# VHH edits against a DUF3168 domain-containing protein from Brevundimonas

The most distinctive feature of this site is a charged pair: an aspartate and an arginine side by side on a loop, just after a phenylalanine. Any binder side chain placed there meets both signs of charge at once. Around the pair lie helices lined with small residues, mostly alanine, and one lysine.

The target is a DUF3168 domain-containing protein from Brevundimonas, and the binder is a nanobody (VHH). The structures are models, and the binding verdicts are likewise computed estimates of interface quality, with no experiment behind them. Whether any of these designs binds is unknown.

Target sequence: MIDAQLPLQAAAVAALKSDPAVSAIIAGRVFDRAPAEPGTSYITLGASQSVDDSDACHSLVTCFMDVDCWSEAVGYPEVKRLGAVAAKALNADLSVTGFRIVIRRVERVIYQREADGLTSRAIIRLRYDLQATA

Starting binder sequence: QVQLVESGGGLVQAGGSLRLSCAASGITLSNYNVGWYRQAPGKERELVAGIVTGKGTTYYADSVKGRFTISRDNAKNTVYLQMNSLKPEDTAVYYCAAQSLYSLNEEYWGQGTQVTVSS

Co-folded model of the target and the binder:
């Protein structure tokens, strides 16, 4: 299996950090661990999974990637706006070095309140079927 | 050592103007998303305006659209916030922050500059 998770992550981060609608909410605050300043809205990378779907003629991998959106704004409106624009930015033909996206889909988006009663979270699960190029 | 330094804050009458500067050392701001945030006493810090690296696309909070303009001078490694038609509700400490496009978890914050708008 030729795994695409690292170049996929790089492409996803670049998309989230450069998208104007996402930037209008988080200003490029994308992390792979909780930030030092959690009270300002941000995105973190979540769990990832790769499944080898290759055949004799083609290298093909199915990648799942979770993305968490965080907000302490009052109620759900901000995290729902962030989740929507982040999902749209990620559900695109991202430039994944060494791969071509064959299928892309937002599997689901879950909106929930965290145990502290102050933090809202959107959990976006994306699926990409990727084919290695040349 | 990376440093972001805000300047240009002060006391101004309502309807007046100020220009804030965020000067960087230790990084090249053209490789970063730069945002201006503000925090009034007793309120949460909020994103006011920002500039997306590469394209130079700008974004603004609804409360400041048409009044504030963000710009960048790459030669001086500085981002500016031009604040016109200031209102008392714009009174806050203003922070600039830089978010790396290329390195995860990398962000920098300035120490802030006070803006006070009197009636």
């Amino acid at each position: 299996m030729i795994d695409a998770q690292l170049p996929l992550q790089a492409a996803a981060v670049a998309a989230l950090k450069s998208d104007p609608a996402v930037s209008a909410i988080i200003a490029g605050r994308v992390f792979d661990r909780a930030p030092a300043e959690p009270g300002t809205s941000y995105i973190t990378l979540g769990a990832s999974q790769s499944v080898d779907d290759s055949d004799a003629c083609h290298s093909l991998v199915t990648c799942f990637m979770d993305v968490d959106c965080w907000s302490e704004a009052v109620g759900y409106p901000e995290v729902k706006r962030l989740g929507a624009v982040a999902a749209k930015a990620l559900n695109a033909d991202l430039s994944v070095t060494g791969f071509r996206i064959v299928i892309r889909r937002v599997e689901r988006v879950i909106y929930q309140r965290e145990a502290d009663g102050l933090t809202s979270r959107a959990i976006i699960r994306l699926r990409y079927d990727l084919q290695a190029t040349a | 050592q990376v440093q972001l330094v805000e300047s240009g804050g002060g006391l101004v009458q309502a309807g007046g103007s100020l220009r804030l500067s965020c000067a960087a050392s230790g990084i090249t701001l053209s490789n970063y998303n730069v945002g201006w945030y503000r925090q009034a006493p007793g309120k949460e810090r909020e994103l006011v305006a920002g500039i997306v690296t590469g394209k130079g696309t700008t974004y603004y909070a609804d409360s400041v659209k048409g009044r504030f303009t963000i710009s960048r001078d790459n030669a001086k490694n500085t981002v500016y916030l031009q604040m016109n038609s200031l209102k008392p509700e714009d009174t806050a400490v203003y922070y600039c922050a830089a978010q790396s496009l290329y390195s995860l978890n990398e962000e920098y914050w300035g120490q802030g500059t006070q803006v006070t708008v009197s009636s």

Numbering runs sequentially along each chain, not by an antibody scheme. The charged pair is D32 and R33 of the target, the phenylalanine is F31 and the lysine is K17.

In the starting model, the binder's CDR3 did much of the work. L104 packed against the target's V13, V30, F31 and D32, while N105 hydrogen-bonded around D32 and R33, and E107 formed a salt bridge with R29. In CDR2, T57 sat on P20 and Y59 on S23, A24 and A27. The framework residue L47 also covered A24, I25 and A27.

## Trial 1: N33V/V52N/N105Y

This trial changed one residue in each CDR. The binder's N33 hydrogen-bonded to the backbone of the target's K17 and packed on G28. V52 packed on S18. N105 used its side chain to hydrogen-bond to the backbone of D32 and R33, bonded to D32 as well, and packed on F31 and R33.

The combination was strongly disfavored by the calculation, and the baseline stayed as it was. The variant's placement was too uncertain to read new contacts. One likely factor is that valine at 33 cannot make the side-chain hydrogen bond that asparagine made, but the trial does not separate the three edits.

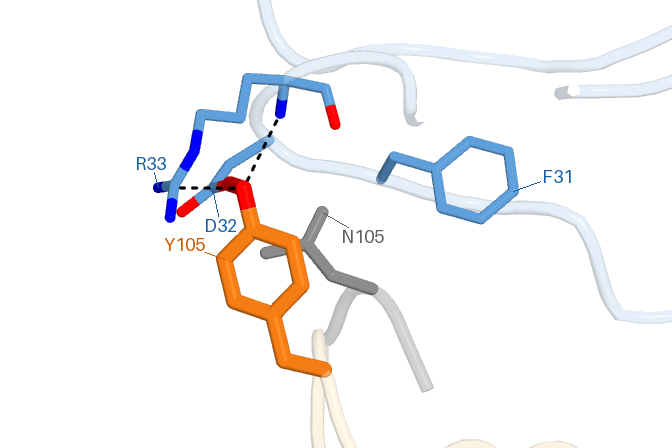
N105Y beside the target's F31, D32 and R33, with the old side chain in gray, the new one in orange and the target's residues in blue. Each close-up shows one of several predicted models, with close polar atoms joined by dashes; the discussion ignores those that don't recur across predictions.

## Trial 2: T57V

T57, in CDR2, packed on the target's P20. The edit replaced its hydroxyl with a methyl group and kept the size about the same.

T57V was predicted to be beneficial, and it became part of the baseline. V57 still packed on P20, while N105 lost its packing on R33. The listed contacts therefore do not explain the gain. A less polar side chain may simply have suited the proline better.

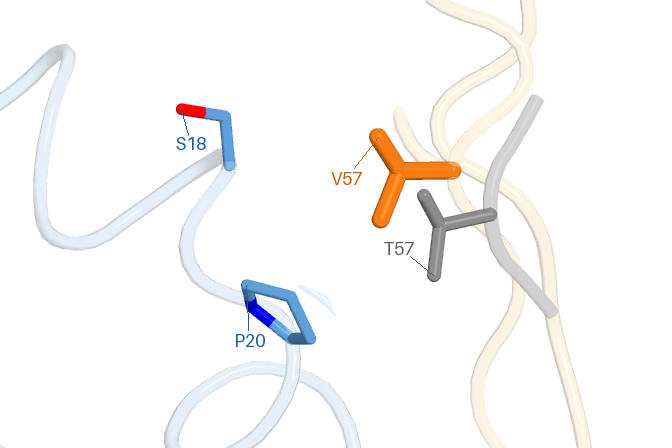
T57V beside the target's S18 and P20.

## Trial 3: N33F/K55G/L104V

In the new baseline, N33 hydrogen-bonded to the backbone of the target's K17 and to S23, and packed on A27 and G28. K55 hydrogen-bonded to S18 and packed on it. L104 packed on V13, V30, F31, D32 and L45. The edits put an aromatic ring at 33, removed the side chain at 55 and shortened the one at 104.

On paper this gave up several contacts, yet the combination was superior by the score, and all three edits were carried forward. The binder shifted on the target. F33 now packed on K17, G55 had no steady contact, and V104 kept F31 and D32. Elsewhere, Y59 gained P20, Q99 gained K17 and L101 gained A10, while N105 lost F31. The smaller side chains may have allowed the shift, but the gain belongs to the set and not to any one edit.

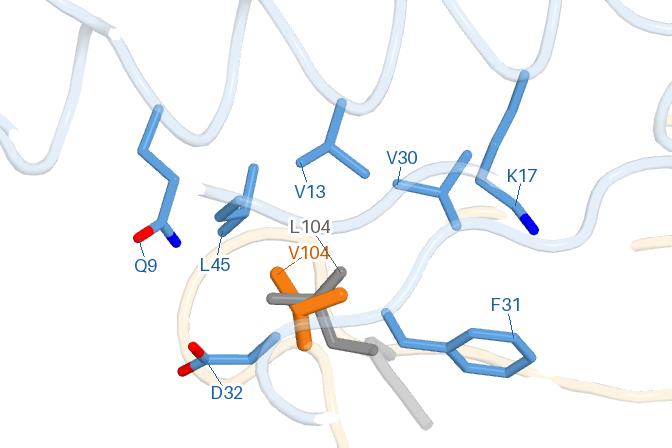
L104V among the target's V13, V30, F31, D32 and L45, with K17 and Q9 nearby.

## Trial 4: F33Q/V57N/N105E

In the shifted pose, F33 packed on the target's K17, and V57 only grazed S18. N105 packed on D32 and R33 and hydrogen-bonded to their backbone. The edits made 33 and 57 polar and gave 105 a negative charge.

The predicted effect was strongly negative, so the baseline did not change. The model gave no dependable placement for the variant. Charge does not settle the matter, since a glutamate at 105 could be repelled by D32 and attracted by R33.

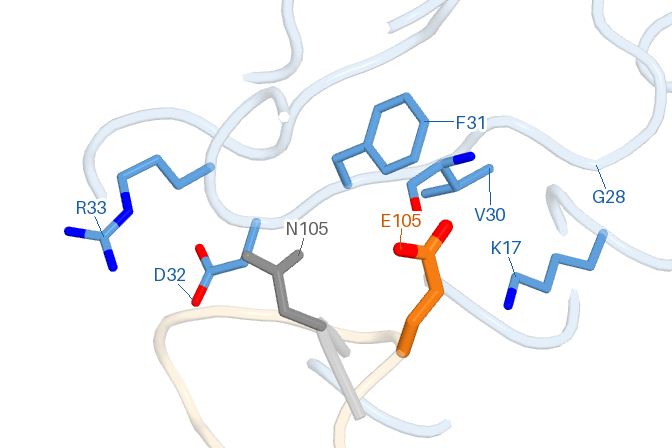
N105E near the target's F31, D32 and R33, with K17, G28 and V30 also drawn.

## Trial 5: F33Y/G55V/V104R

F33 packed on the target's K17, G55 touched nothing steadily, and V104 packed on F31 and D32. The edits added a hydroxyl at 33, a branched side chain at 55 and a long, positively charged one at 104.

The trio was predicted to be very harmful and was not kept. No reliable contacts could be read from the result. Arginine is a poor replacement for a compact, greasy residue against F31, which may have outweighed any attraction to D32.

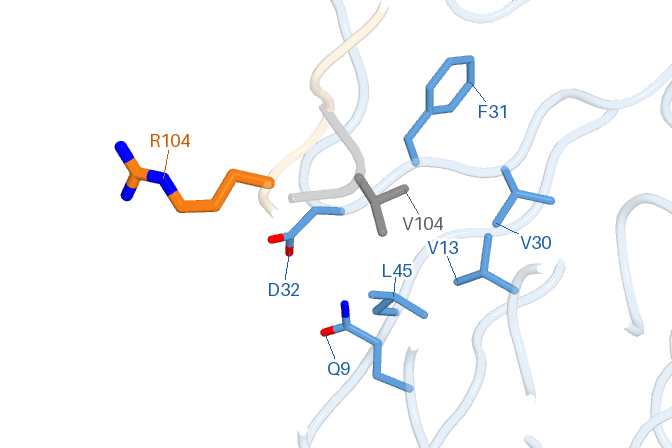
V104R laid onto the baseline's pose, near the target's F31, D32, V13, V30 and L45.

## Trial 6: F33Y/Y59L/L101Y

F33 again packed on the target's K17. Y59 packed on S18, P20 and S23. L101 packed on A10, V13 and A14, and its backbone hydrogen-bonded to Q9. The edits moved aromatic rings around: one was lost at 59 and one gained at 101.

This combination was far inferior by the score, and the baseline held. The variant did not settle convincingly on the site. Tyrosine is larger than leucine and may have been too big for the spot beside the two alanines.

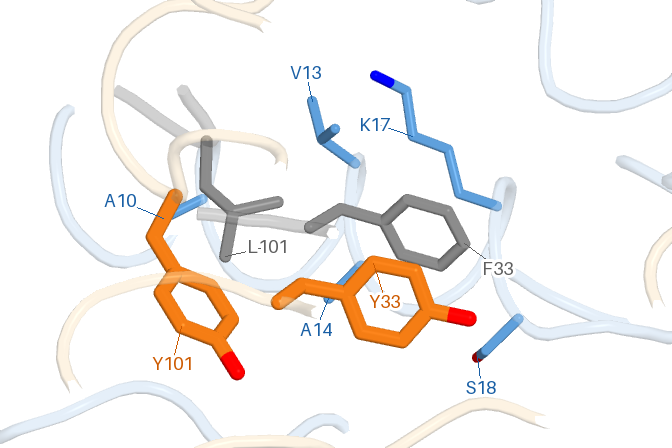
L101Y and F33Y near the target's A10, V13, A14, K17 and S18.

## Trial 7: F33L/L101Q/N105M

The starting contacts were as before: F33 on the target's K17, L101 on A10, V13 and A14, and N105 bonded to the backbone of D32 and R33. Here 33 lost its ring, 101 became polar and 105 became greasy.

The calculation strongly disfavored the set, and none of it was carried forward. Its binding pose was left unresolved. Methionine cannot replace the side-chain hydrogen bonds of N105, which is one plausible cost among three edits.

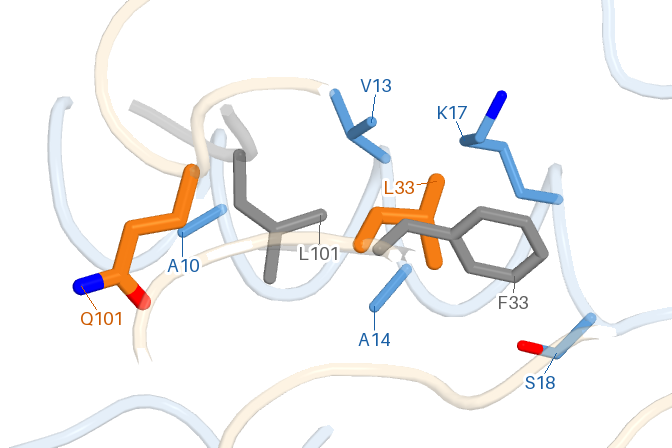
L101Q and F33L laid onto the baseline's pose, near the target's A10, V13, A14, K17 and S18.

## Trial 8: Y59F/L101D/Y102F

Y59 packed on the target's S18, P20 and S23, and L101 on A10, V13 and A14. Y102 packed on L6 and A10, and its backbone hydrogen-bonded to Q9. Two edits removed only a hydroxyl. The third put a negative charge at 101.

The outcome was predicted to be severely deleterious, and the baseline remained. No trustworthy interface came out of the model. The aspartate, charged and facing greasy residues, is the likeliest culprit, though the trial cannot clear the two phenylalanines.

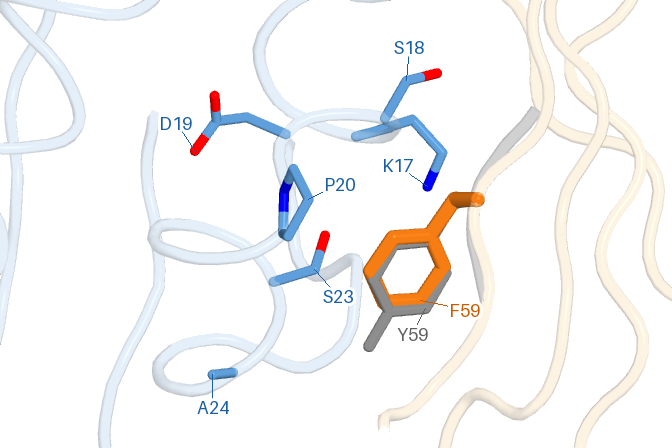
Y59F laid onto the baseline's pose, near the target's S18, P20 and S23.

## Trial 9: F33G/L101R/Y102T

F33 packed on the target's K17, L101 on A10, V13 and A14, and Y102 on L6 and A10. The edits stripped the side chain from 33, put a positive charge at 101 and replaced the ring at 102 with a small polar group.

The predicted effect was negative by a wide margin, and the edits were dropped. Again the contacts could not be resolved. Together the edits removed much of the greasy surface that faced the helices, which probably hurt.

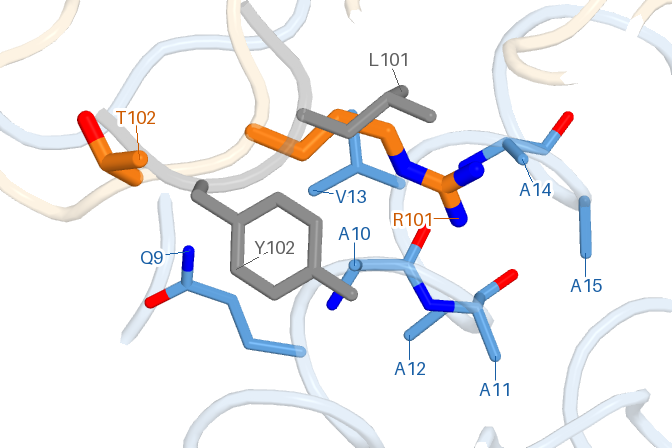
L101R and Y102T laid onto the baseline's pose, along the target's Q9, A10, V13 and A14.

## Trial 10: L101E

This trial changed position 101 alone. L101 packed on the target's A10, V13 and A14, while its backbone hydrogen-bonded to Q9.

L101E was predicted to be highly deleterious, and leucine stayed in the baseline. The modelled placement was lost along with it. With no other edit involved, the loss can be assigned to this position. A negative charge among alanine and valine side chains is a likely reason.

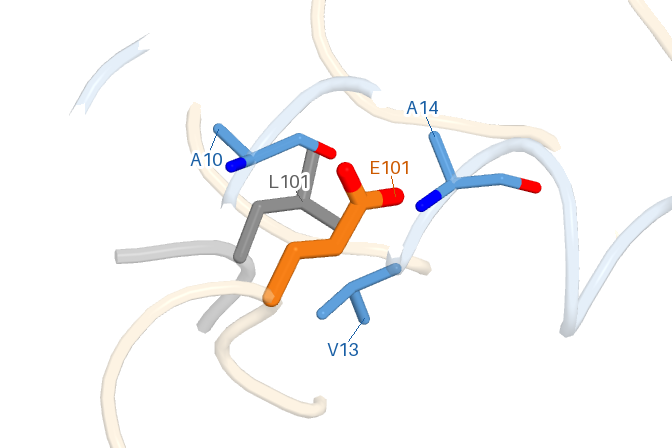
L101E laid onto the baseline's pose, against the target's A10, V13 and A14.

## Trial 11: Y102S

Y102 packed on the target's L6 and A10, and its backbone hydrogen-bonded to Q9. Serine kept a hydroxyl but removed the ring.

The single edit was strongly disfavored by the calculation, and Y102 was retained. The variant had no well-defined pose. Serine is probably too small to cover L6 and A10 as the aromatic ring did.

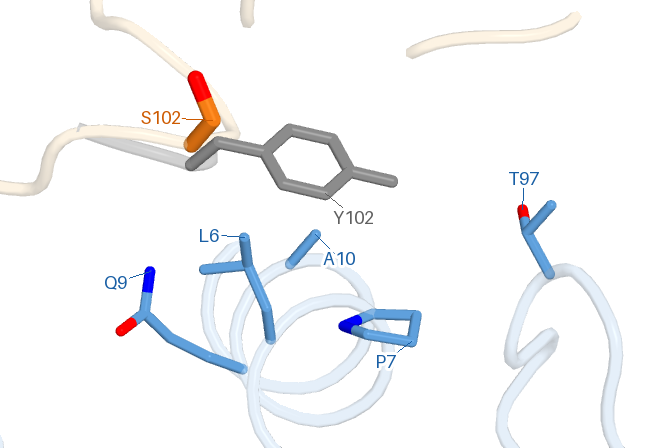
Y102S laid onto the baseline's pose, near the target's L6, P7, Q9, A10 and T97.

## Trial 12: V57N/T58I/N105D

V57 and T58 each made only marginal contact with the target's S18. N105 packed on D32 and R33 and hydrogen-bonded to their backbone. The edits made 57 polar and 58 greasy, and gave 105 a negative charge, as trial 4 had done with a longer side chain.

The set was predicted to be helpful, and all three edits entered the baseline. N57 now hydrogen-bonded to S18, and I58 still only skimmed it. D105 kept its bonds to the backbone of D32 and R33 and added a salt bridge with R33, despite sitting close to the like-charged D32. F33 also gained S18, and Y102 gained P7. The new polar and charged pairings plausibly helped, but the trial does not rank the edits.

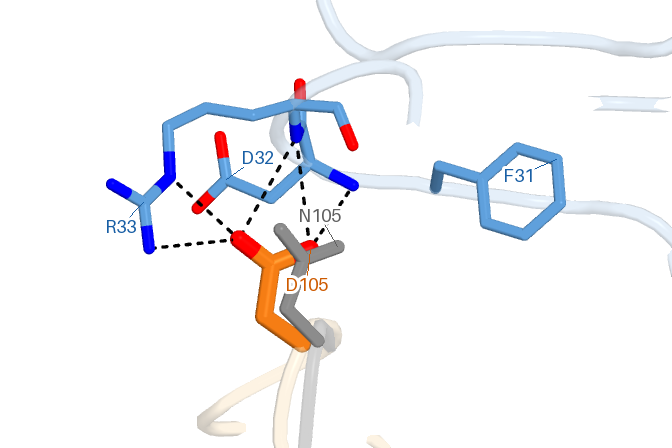
N105D beside the target's F31, D32 and R33.

## Trial 13: V52F

In the updated baseline, V52 packed on the target's A14. Phenylalanine offered a much larger greasy surface at the same spot.

V52F was far inferior by the score, and valine was kept. The variant could not be placed with any assurance. The ring was probably too bulky for this position.

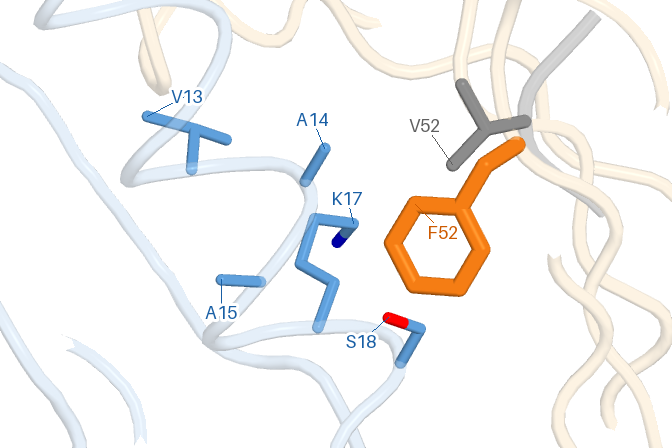
V52F laid onto the baseline's pose, near the target's V13, A14, A15, K17 and S18.

## Trial 14: V52I/Y102I/D105Q

V52 packed on the target's A14. Y102 packed on L6, P7 and A10, with its backbone bonded to Q9. D105 held the salt bridge with R33 and the hydrogen bonds to the backbone of D32 and R33. The edits kept 52 and 102 greasy and removed the charge at 105.

The trio was predicted to be very harmful, and the baseline was unchanged. This time the contacts could be read. I52 still packed on A14, I102 kept only L6 and the Q9 bond, and Q105 kept its hydrogen bonds but not the salt bridge. F33 lost S18, N57 lost its hydrogen bond to S18, and Q99 lost its packing on K17. The lost ring and charge are likely contributors, in unknown shares.

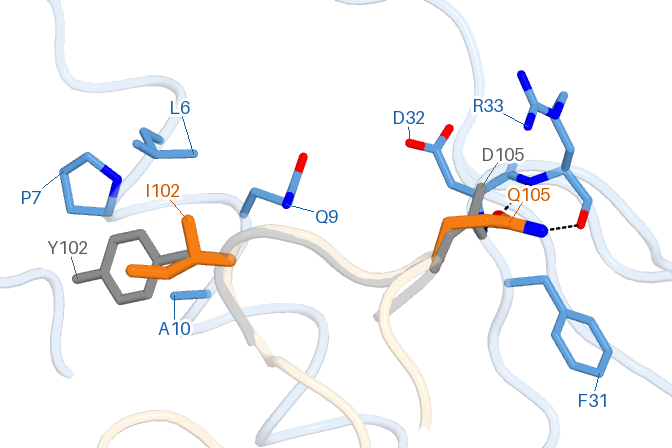
Y102I and D105Q near the target's L6, P7, Q9, A10, F31, D32 and R33.

## Trial 15: F33Q/N57S/D105L

F33 packed on the target's K17 and S18, N57 hydrogen-bonded to S18, and D105 paired with R33. The edits removed the ring at 33, shortened 57 and made 105 greasy.

The predicted effect was heavily negative, and nothing was carried forward. The model offered no firm interface to inspect. Leucine can form neither the salt bridge nor the side-chain hydrogen bonds of D105, a probable part of the loss.

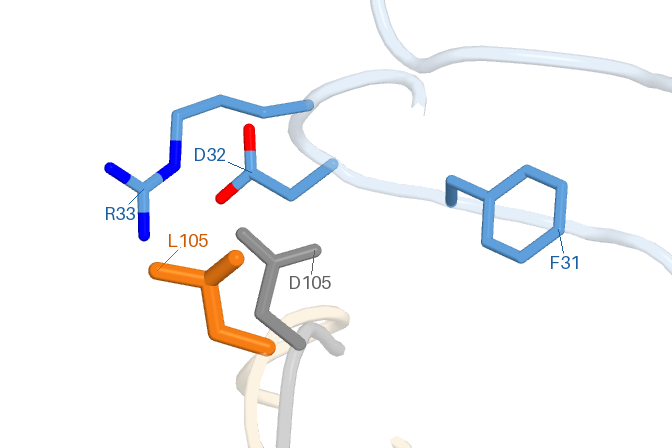
D105L laid onto the baseline's pose, beside the target's F31, D32 and R33.

## Trial 16: Q99Y

Q99 hydrogen-bonded to the target's K17, packed on it, and also bonded to the backbone of V30. Tyrosine is larger and has a hydroxyl in place of the amide.

Alone, Q99Y was predicted to be strongly deleterious, so glutamine stayed. The contacts of Y99 remained unclear. Loss of the amide that served both K17 and V30 is a reasonable explanation, and added bulk may have mattered too.

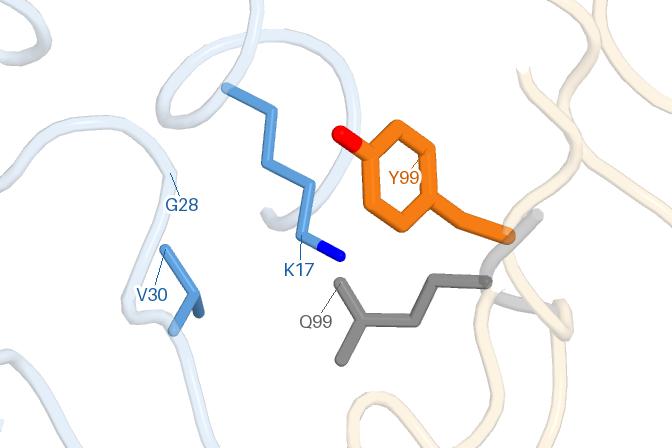
Q99Y near the target's K17, G28 and V30.

## Trial 17: F33Q/Y59L/Q99E

F33 packed on the target's K17 and S18, Y59 on S18, P20 and S23, and Q99 bonded to K17 and the backbone of V30. Two rings were lost, and 99 gained a negative charge facing a lysine.

The combination was strongly disfavored by the calculation, and the baseline stood. No settled pose emerged. Opposite charges at 99 and K17 should attract, so the loss of the two rings is the more likely problem, though this remains untested.

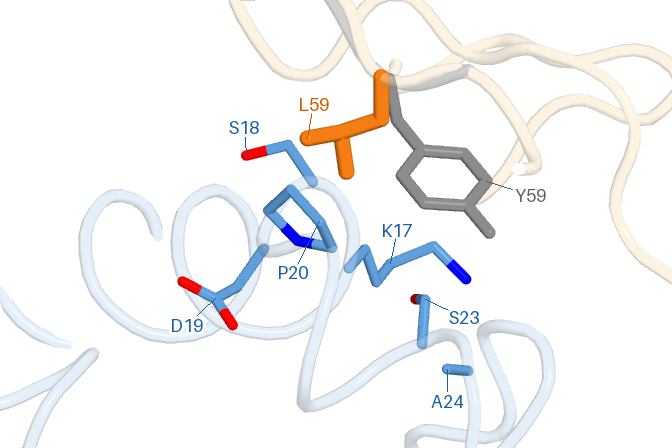
Y59L laid onto the baseline's pose, near the target's S18, P20 and S23.

## The best design

The best design was the baseline set in trial 12. It carried N33F, K55G, T57N, T58I, L104V and N105D relative to the start, and was predicted to be far superior to it, with a confidently modelled interface.

Final binder sequence: QVQLVESGGGLVQAGGSLRLSCAASGITLSNYFVGWYRQAPGKERELVAGIVTGGGNIYYADSVKGRFTISRDNAKNTVYLQMNSLKPEDTAVYYCAAQSLYSVDEEYWGQGTQVTVSS

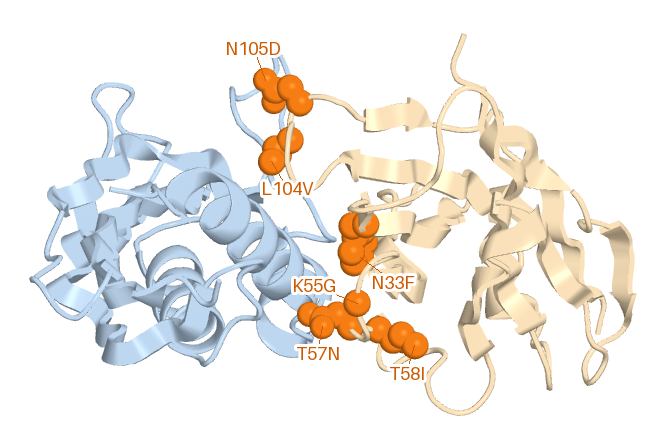
The whole final complex, with the target in pale blue, the binder in pale orange and the side chains that differ from the start as orange spheres.

## What this target wants from a binder

The predictions favor a CDR3 that is greasy where it meets the helices and polar or charged where it meets the loops. The firmest lessons come from single edits. Position 101 favored leucine against the target's A10, V13 and A14, and a glutamate there was costly. Position 102 favored tyrosine over L6, P7 and A10, and serine was not enough. Position 99 favored glutamine, which bonded to K17 and the backbone of V30, over tyrosine. In CDR2, position 52 favored a modest valine near A14 over a bulky phenylalanine.

Other lessons are less certain because edits came together. Aspartate at 105 suited the D32 and R33 pair in the best design, but glutamate failed in other company, so a negative charge alone is no guarantee. Asparagine at 57 paired with S18, phenylalanine at 33 covered K17 and S18, and tyrosine at 59 covered S18, P20 and S23. Every replacement tried at 33 and 59 after the pose shifted failed, but never on its own. Compact valine at 104 suited F31 and its neighbors, and the one arginine tried there failed alongside two other edits.

The predictions advise against charge at 101, loss of the ring at 102 and bulk at 52. They also suggest changing the residues around D32 and R33 one at a time, since most of the combined edits there left the cause of failure open.